# A two-helix minibinder against bacterial 7,8-dihydroneopterin aldolase

The surface we set out to cover, on bacterial 7,8-dihydroneopterin aldolase, was a short, glutamate-rich helix with neighbouring strands and loops. Our 66-residue minibinder laid two helices across it.

The target: MTRKPIDKILLKNMIFYAHHGYYEAERELGQKFEVDIQVECNLQSAASSDDLKQTIDYQGIYKIAKNTFENYKFKLIETVAEKTASKILKLTGINNVLIRVRKPHVPLNGLLDFVEIEIYRERK

The starting binder: QRRRRSRRDAFEEFIEQVRELYEIFMEVVNRFASKGGGSEESDIQIELAIQLFPNFVVFLLAKLLQ

A model of the two together, with the target as the first chain:
Amino acid sequence: MTRKPIDKILLKNMIFYAHHGYYEAERELGQKFEVDIQVECNLQSAASSDDLKQTIDYQGIYKIAKNTFENYKFKLIETVAEKTASKILKLTGINNVLIRVRKPHVPLNGLLDFVEIEIYRERK
Amino acid sequence: QRRRRSRRDAFEEFIEQVRELYEIFMEVVNRFASKGGGSEESDIQIELAIQLFPNFVVFLLAKLLQ
């Protein structure tokens, strides 16, 4: 069975300097986080009516992400992603959210560009 | 009366931001150097501070030049 395509809105590569991390140096000094947020939606209604009220409030999504990343200091990036998802799901018309968070500075005995987590949450 | 942000004002703000960040950097380094340098935890903290401080300075500089 092939899966039916679904419309999406993607806020790609939002950049926040924020203070999340297990180590005190990370929470004190801060670092760059790269964030993607995607919601599944139906864009046909907004497109057909040319009505802003019929589309997803992606400015609201951005404001929530910015506020959550910049105003909290968590030890785990999973925690900030979870909190961001919970707040976004309270917006009208948003029933699901996918969030990717990239953290570039990981104290590993090796070289890599970043660690990325991805979570998907649905309104219940 | 209403004034636009001058290049000089932006540069002075950048310098102050770097100064404040440097103070935080030194506090972190001194904290973990004095807690018993040579421990794995303290070494990781200092290594992160050395890595994160200049990356943030570069970010602040990029903002200034835009």

Binder helix 1 met the target's Glu24, Ala25, Glu28 and Leu29, while helix 2 ran from the target's Tyr23 past His105 to Tyr17. Every structure and outcome here came from a computer prediction, with nothing measured at the bench. Each step mutated the binder and was compared with the current lead, the best design up to that point.

## 1. Gln45→Glu

We began in helix 2, where Gln45 lay against the target's Tyr23 and Glu24 and hydrogen-bonded to the backbone of Glu24 and Ala25. With Gln45→Glu, predicted affinity held steady. Glutamate, nearly identical in shape, made the same contacts. The starting design remained the lead.

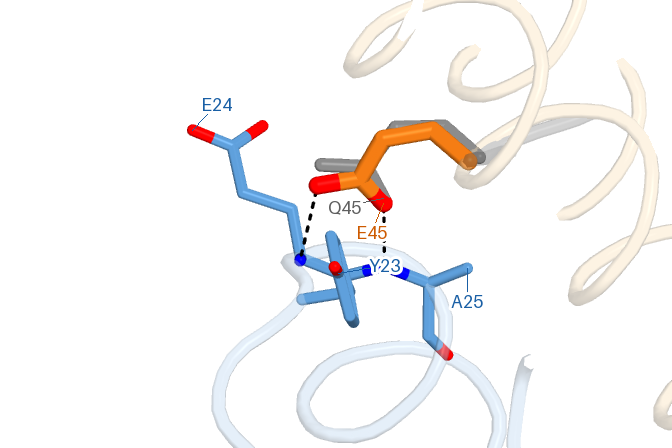
Gln45→Glu beside target Tyr23, Glu24 and Ala25, with the old side chain gray, the new one orange and target residues blue. Dashes in these pictures mark polar contacts in a single prediction; the text goes by what most predictions agree on, which may be fewer bonds.

## 2. Glu41→Asp, Leu52→Ile and Asn55→Lys

Along helix 2, Glu41 touched the target's Tyr23, Leu52 sat among its Glu26, Leu29, Gln31 and His105, and Asn55 hydrogen-bonded to that histidine. Under Glu41→Asp, Leu52→Ile and Asn55→Lys, predicted affinity fell, and the set was dropped. Aspartate hardly reached Tyr23, isoleucine lost Gln31, and lysine touched His105 without the hydrogen bond. Any of these could have mattered.

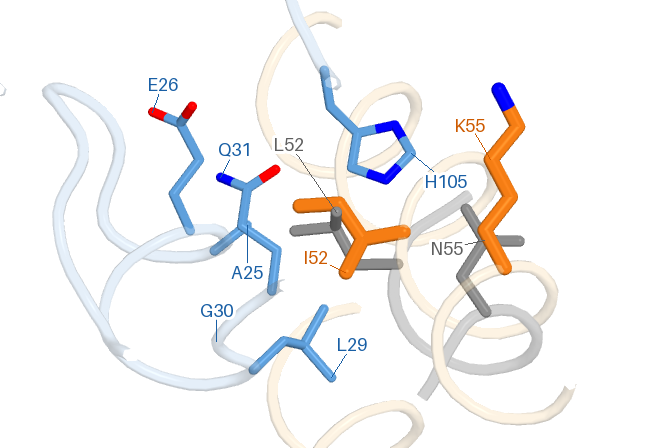
Leu52→Ile and Asn55→Lys with target Ala25, Glu26, Leu29, Gly30, Gln31 and His105.

## 3. Phe59→Asp

Near the end of helix 2, Phe59 rested on the target's Tyr17. Phe59→Asp lowered predicted affinity and was set aside. The binder could no longer be placed reliably, so there were no new contacts to read. Perhaps this design depended on the aromatic contact.

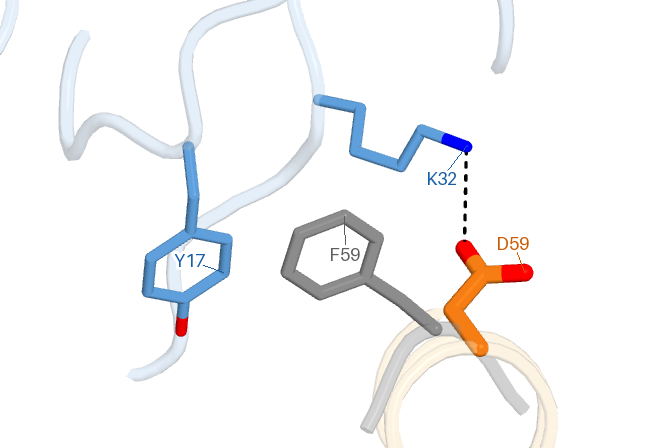
Phe59→Asp near target Tyr17 and Lys32.

## 4. Phe56→Asn

One turn earlier, Phe56 also leaned on the target's Tyr17. With Phe56→Asn, predicted affinity rose, giving us a new lead. Asparagine still touched Tyr17 but now hydrogen-bonded to it and to the target backbone at Leu29 and Gly30. A small amide probably satisfied polar groups that a phenyl ring could not. Nearby, binder Phe59 picked up the target's Lys32.

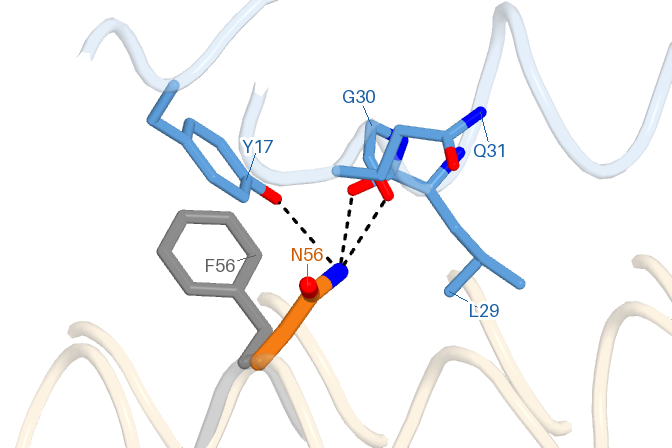
Phe56→Asn with target Tyr17, Leu29, Gly30 and Gln31.

## 5. Gln45→Glu

In the current lead, Gln45 touched the target's Tyr23 and bonded to the backbone of Glu24 and Ala25. Repeating Gln45→Glu left predicted affinity about level, and the lead stood. The hydrogen bonds survived and contact with Glu24 was added, to no evident benefit.

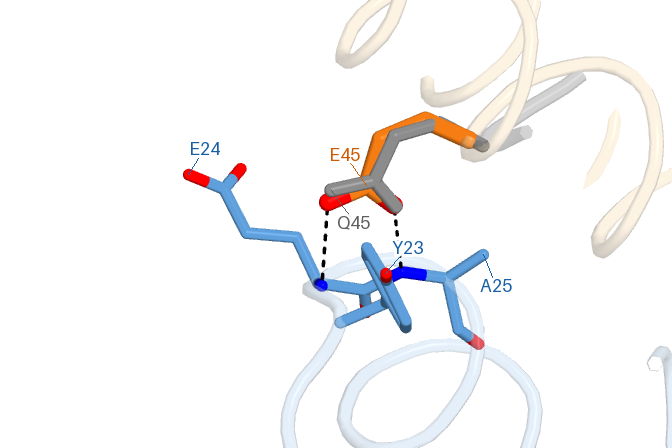
Gln45→Glu alongside target Tyr23, Glu24 and Ala25.

## 6. Gln45→Ile and Leu52→Ile

Gln45→Ile replaced that same backbone-bonding residue, while Leu52→Ile altered the leucine nestled among the target's Glu26, Leu29, Gln31 and His105. Predicted affinity fell sharply, and neither was kept. No trustworthy binding arrangement emerged. Isoleucine's side chain cannot hydrogen-bond, and it branches closer to the backbone than leucine's, so either site might have suffered.

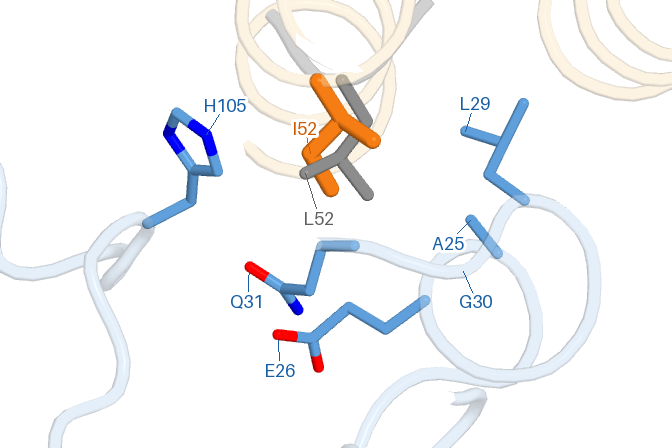
Leu52→Ile amid target Ala25, Glu26, Leu29, Gly30, Gln31 and His105.

## 7. Glu41→Leu and Asn56→Gln

Glu41 lay on the target's Tyr23, and Asn56 linked its Tyr17 to the Leu29–Gly30 backbone. Glu41→Leu with Asn56→Gln brought a large fall in predicted affinity, so we kept the lead. Leucine still reached Tyr23. Glutamine bonded to the Leu29 backbone but lost Tyr17 and the bond to Gly30, and binder Arg31 lost a salt bridge to target Glu28. Glutamine's extra length was the likelier culprit, though it was never tested alone.

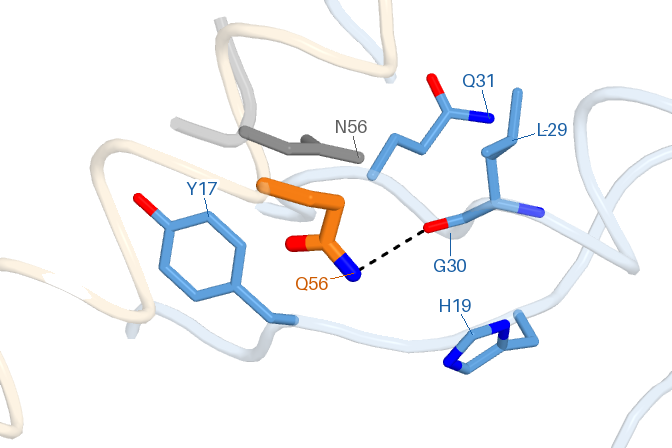
Asn56→Gln with target Tyr17, His19, Leu29, Gly30 and Gln31.

## 8. Phe25→Tyr, Glu41→Pro and Gln51→Leu

Phe25, in helix 1, grazed the target's Leu29, while Glu41 met its Tyr23 and Gln51 its His105. After Phe25→Tyr, Glu41→Pro and Gln51→Leu, predicted affinity dropped steeply, and all were discarded. Tyrosine and leucine kept similar contacts, but proline left the target, and binder Asn55 lost its hydrogen bond to His105. Proline may have disturbed helix 2, although we could not separate the causes.

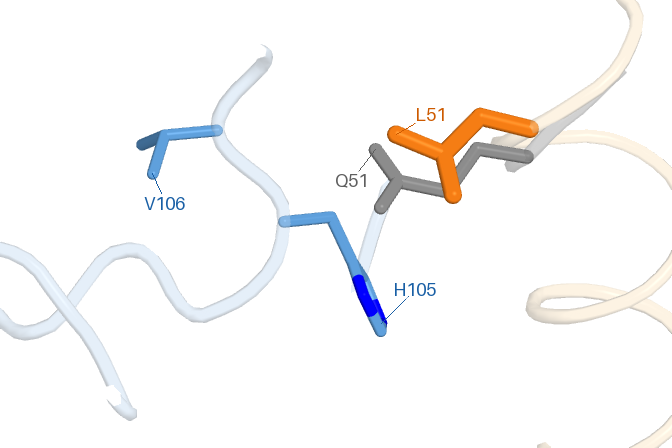
Gln51→Leu next to target His105 and Val106.

## 9. Leu48→Val

Midway along helix 2, Leu48 touched the target's Tyr23, Glu26 and Pro107. Leu48→Val made little difference to predicted affinity and was not adopted. Valine gave up Glu26 for the target's Ala25 and Leu108, while binder Gln51 and Leu52 slipped off His105. Gains and losses seemed to balance around the smaller side chain.

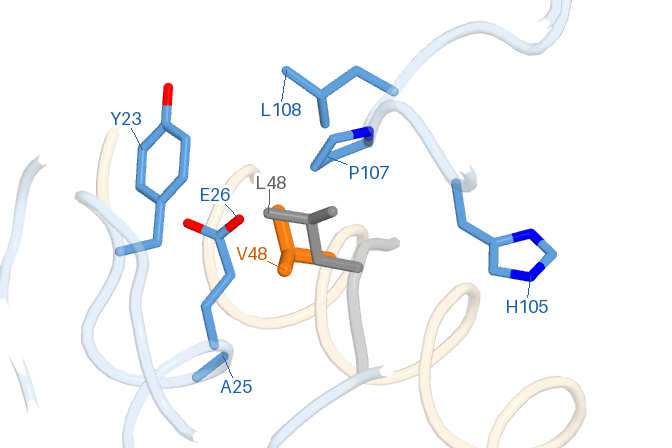
Leu48→Val with target Tyr23, Ala25, Glu26, His105, Pro107 and Leu108.

## 10. Leu21→Arg

In helix 1, Leu21 sat against the target's Leu29. Predicted affinity fell a long way with Leu21→Arg, which we rejected. Arginine hydrogen-bonded to the target backbone at Glu28 and Leu29, but the leucine pairing vanished, as did the Arg31 bridge to target Glu28 and the Phe59 contact with target Lys32. New hydrogen bonds apparently could not replace a hydrophobic fit.

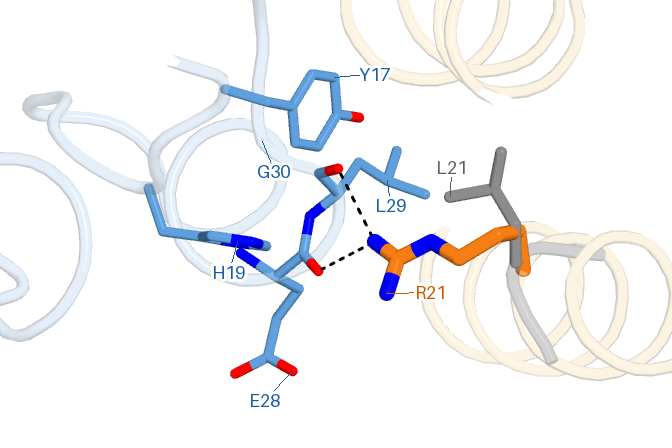
Leu21→Arg near target Tyr17, His19, Glu28, Leu29 and Gly30.

## 11. Gln45→Glu, Leu48→Val and Phe59→Asp

Here Gln45→Glu, Leu48→Val and Phe59→Asp came together. Gln45 held the target's Glu24–Ala25 backbone, Leu48 touched its Tyr23, Glu26 and Pro107, and Phe59 now covered its Ile15, Tyr17 and Lys32. Predicted affinity rose, and this became the current lead.

Glutamate kept the backbone bonds, and valine settled against Tyr23 and Ala25. Aspartate formed a salt bridge with Lys32 and a hydrogen bond to His105. Why had it hurt in step 3? Possibly it needed Asn56 to hold this end of the helix in place. Its new contacts offered a plausible explanation for the rise, but the credit belonged to the combination.

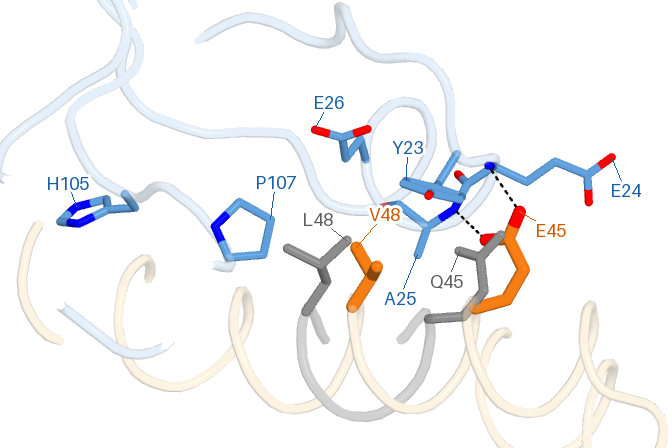
Leu48→Val and Gln45→Glu with target Tyr23, Glu24, Ala25, Glu26, His105 and Pro107.

## 12. Glu13→Asp and Ile24→Lys

In helix 1, Glu13 had no lasting contact with the target, whereas Ile24 lay on its Glu28 and Leu29. Glu13→Asp plus Ile24→Lys left predicted affinity essentially unchanged, and the lead stayed. Aspartate remained clear, and lysine only brushed those residues. Binder Phe25 moved onto Leu29 and Arg31 regained its bridge to Glu28, perhaps compensating.

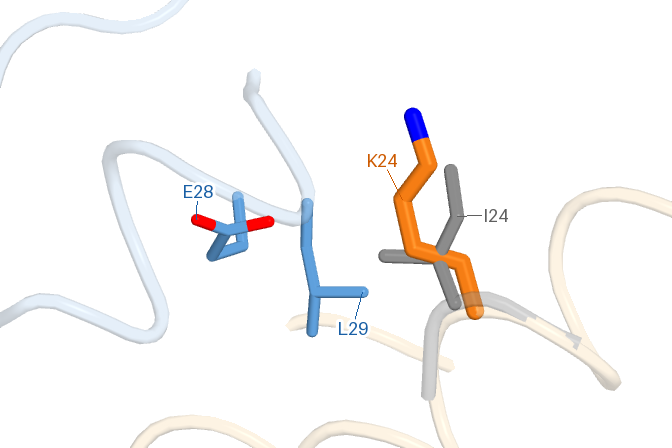
Ile24→Lys beside target Glu28 and Leu29.

## 13. Arg31→Tyr, Ile44→Leu and Asp59→Gln

Arg31 formed a salt bridge with the target's Glu24, Ile44 touched its Tyr23, and Asp59 engaged its Lys32 and His105. With Arg31→Tyr, Ile44→Leu and Asp59→Gln, predicted affinity declined, so none went forward. Tyrosine and leucine made only glancing contacts, and glutamine touched Lys32 without aspartate's salt bridge or hydrogen bond. Losing charge pairing on both helices was a likely cause.

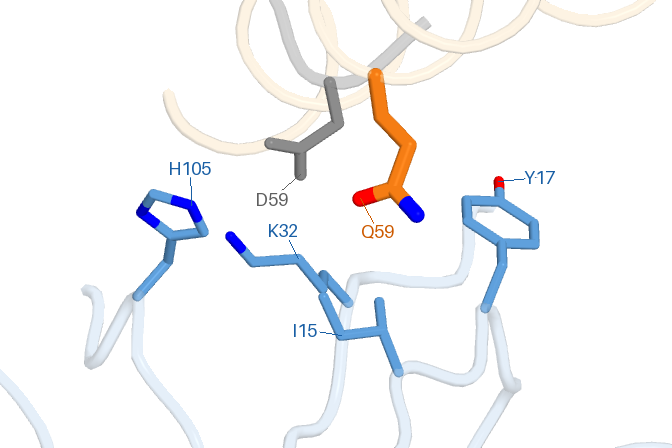
Asp59→Gln with target Ile15, Tyr17, Lys32 and His105.

## 14. Ile50→Thr and Asn55→Ala

In helix 2, Ile50 made no consistent target contact, and Asn55 by now touched the target's His105 without hydrogen-bonding to it. Ile50→Thr with Asn55→Ala raised predicted affinity, and both joined the lead. Threonine stayed off the interface, while alanine kept the His105 contact. Binder Asp59 drew against that histidine and Arg31 bridged to target Glu28, though Asn56 lost its bond to the Leu29 backbone. Alanine, small and helix-favoring, may have eased the fit, but neither mutation was tried alone.

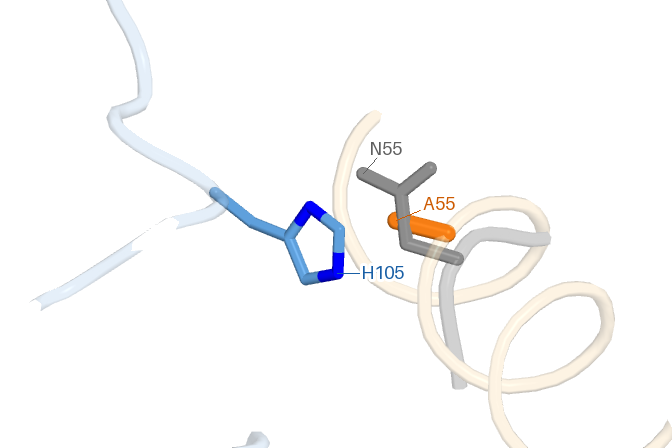
Asn55→Ala against target His105.

## 15. Ile15→Val, Lys35→Arg and Ile44→Gln

The binder's Ile15 and Lys35, in helix 1, had no stable partners on the target, while Ile44 rested on its Tyr23. Predicted affinity hardly moved with Ile15→Val, Lys35→Arg and Ile44→Gln, and we retained the lead. Valine stayed clear, arginine gained a salt bridge to target Glu24, and glutamine only skimmed Tyr23. Those effects may have cancelled.

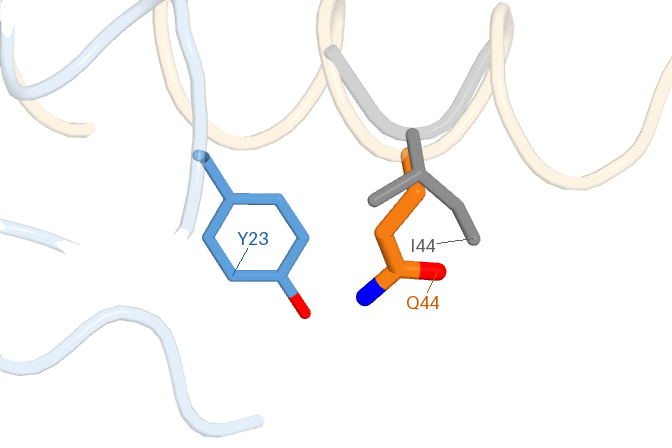
Ile44→Gln near target Tyr23.

## 16. Glu13→Asp

Glu13→Asp was tried alone, at a helix 1 position with no steady partner on the target. Predicted affinity stayed about the same, as did the lead. Aspartate kept the charge and likewise made no regular contact.

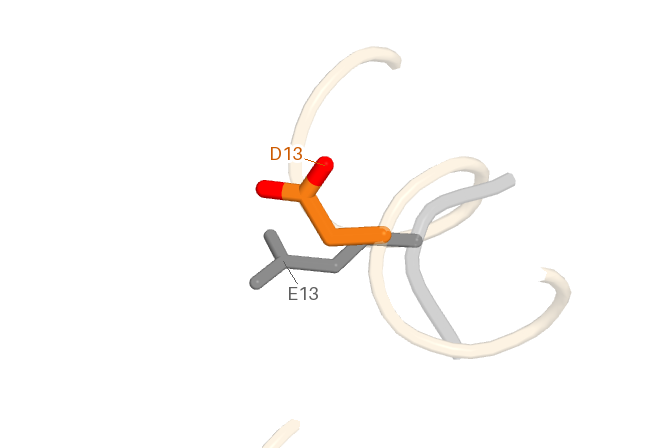
Glu13→Asp, with no target residue close enough to be drawn.

## What the target asked of a binder

The best design came from step 14 and carried Gln45→Glu, Leu48→Val, Ile50→Thr, Asn55→Ala, Phe56→Asn and Phe59→Asp. Its predicted affinity was far above the starting design's, and its interface was modelled with confidence.

Its sequence: QRRRRSRRDAFEEFIEQVRELYEIFMEVVNRFASKGGGSEESDIEIEVATQLFPANVVDLLAKLLQ

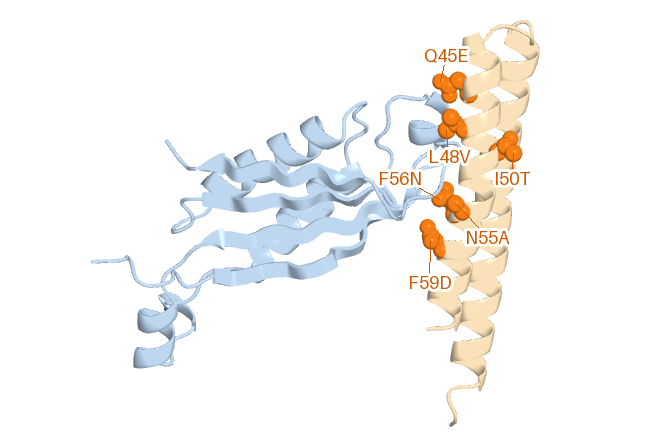
The whole final complex, with the target pale blue, the binder pale orange and side chains that differ from the start as orange spheres.

On helix 1, the predictions favored hydrophobic Leu21 against the target's Leu29, and designs with Arg31 paired to its Glu24 and Glu28. Binder Ile24, Val28 and Phe32 filled out that face, though lysine was tolerated at 24.

On helix 2, they favored glutamine or glutamate at 45 for the target's Glu24–Ala25 backbone, leucine or valine at 48 beside its Tyr23, and designs keeping Leu52 against its Glu26 and Gln31. The clearest single gain was a short amide, Asn56, bonding to the target's Tyr17 and nearby backbone. With that in place, the preferred combinations included small Ala55 at the target's His105 and acidic Asp59 at its Lys32 and His105.

The predictions argued against arginine at binder position 21, and against Asp59 alone in the starting design. Isoleucine at 45 or 52, proline at 41 and glutamine at 56 also looked best avoided, though each was seen only alongside other mutations.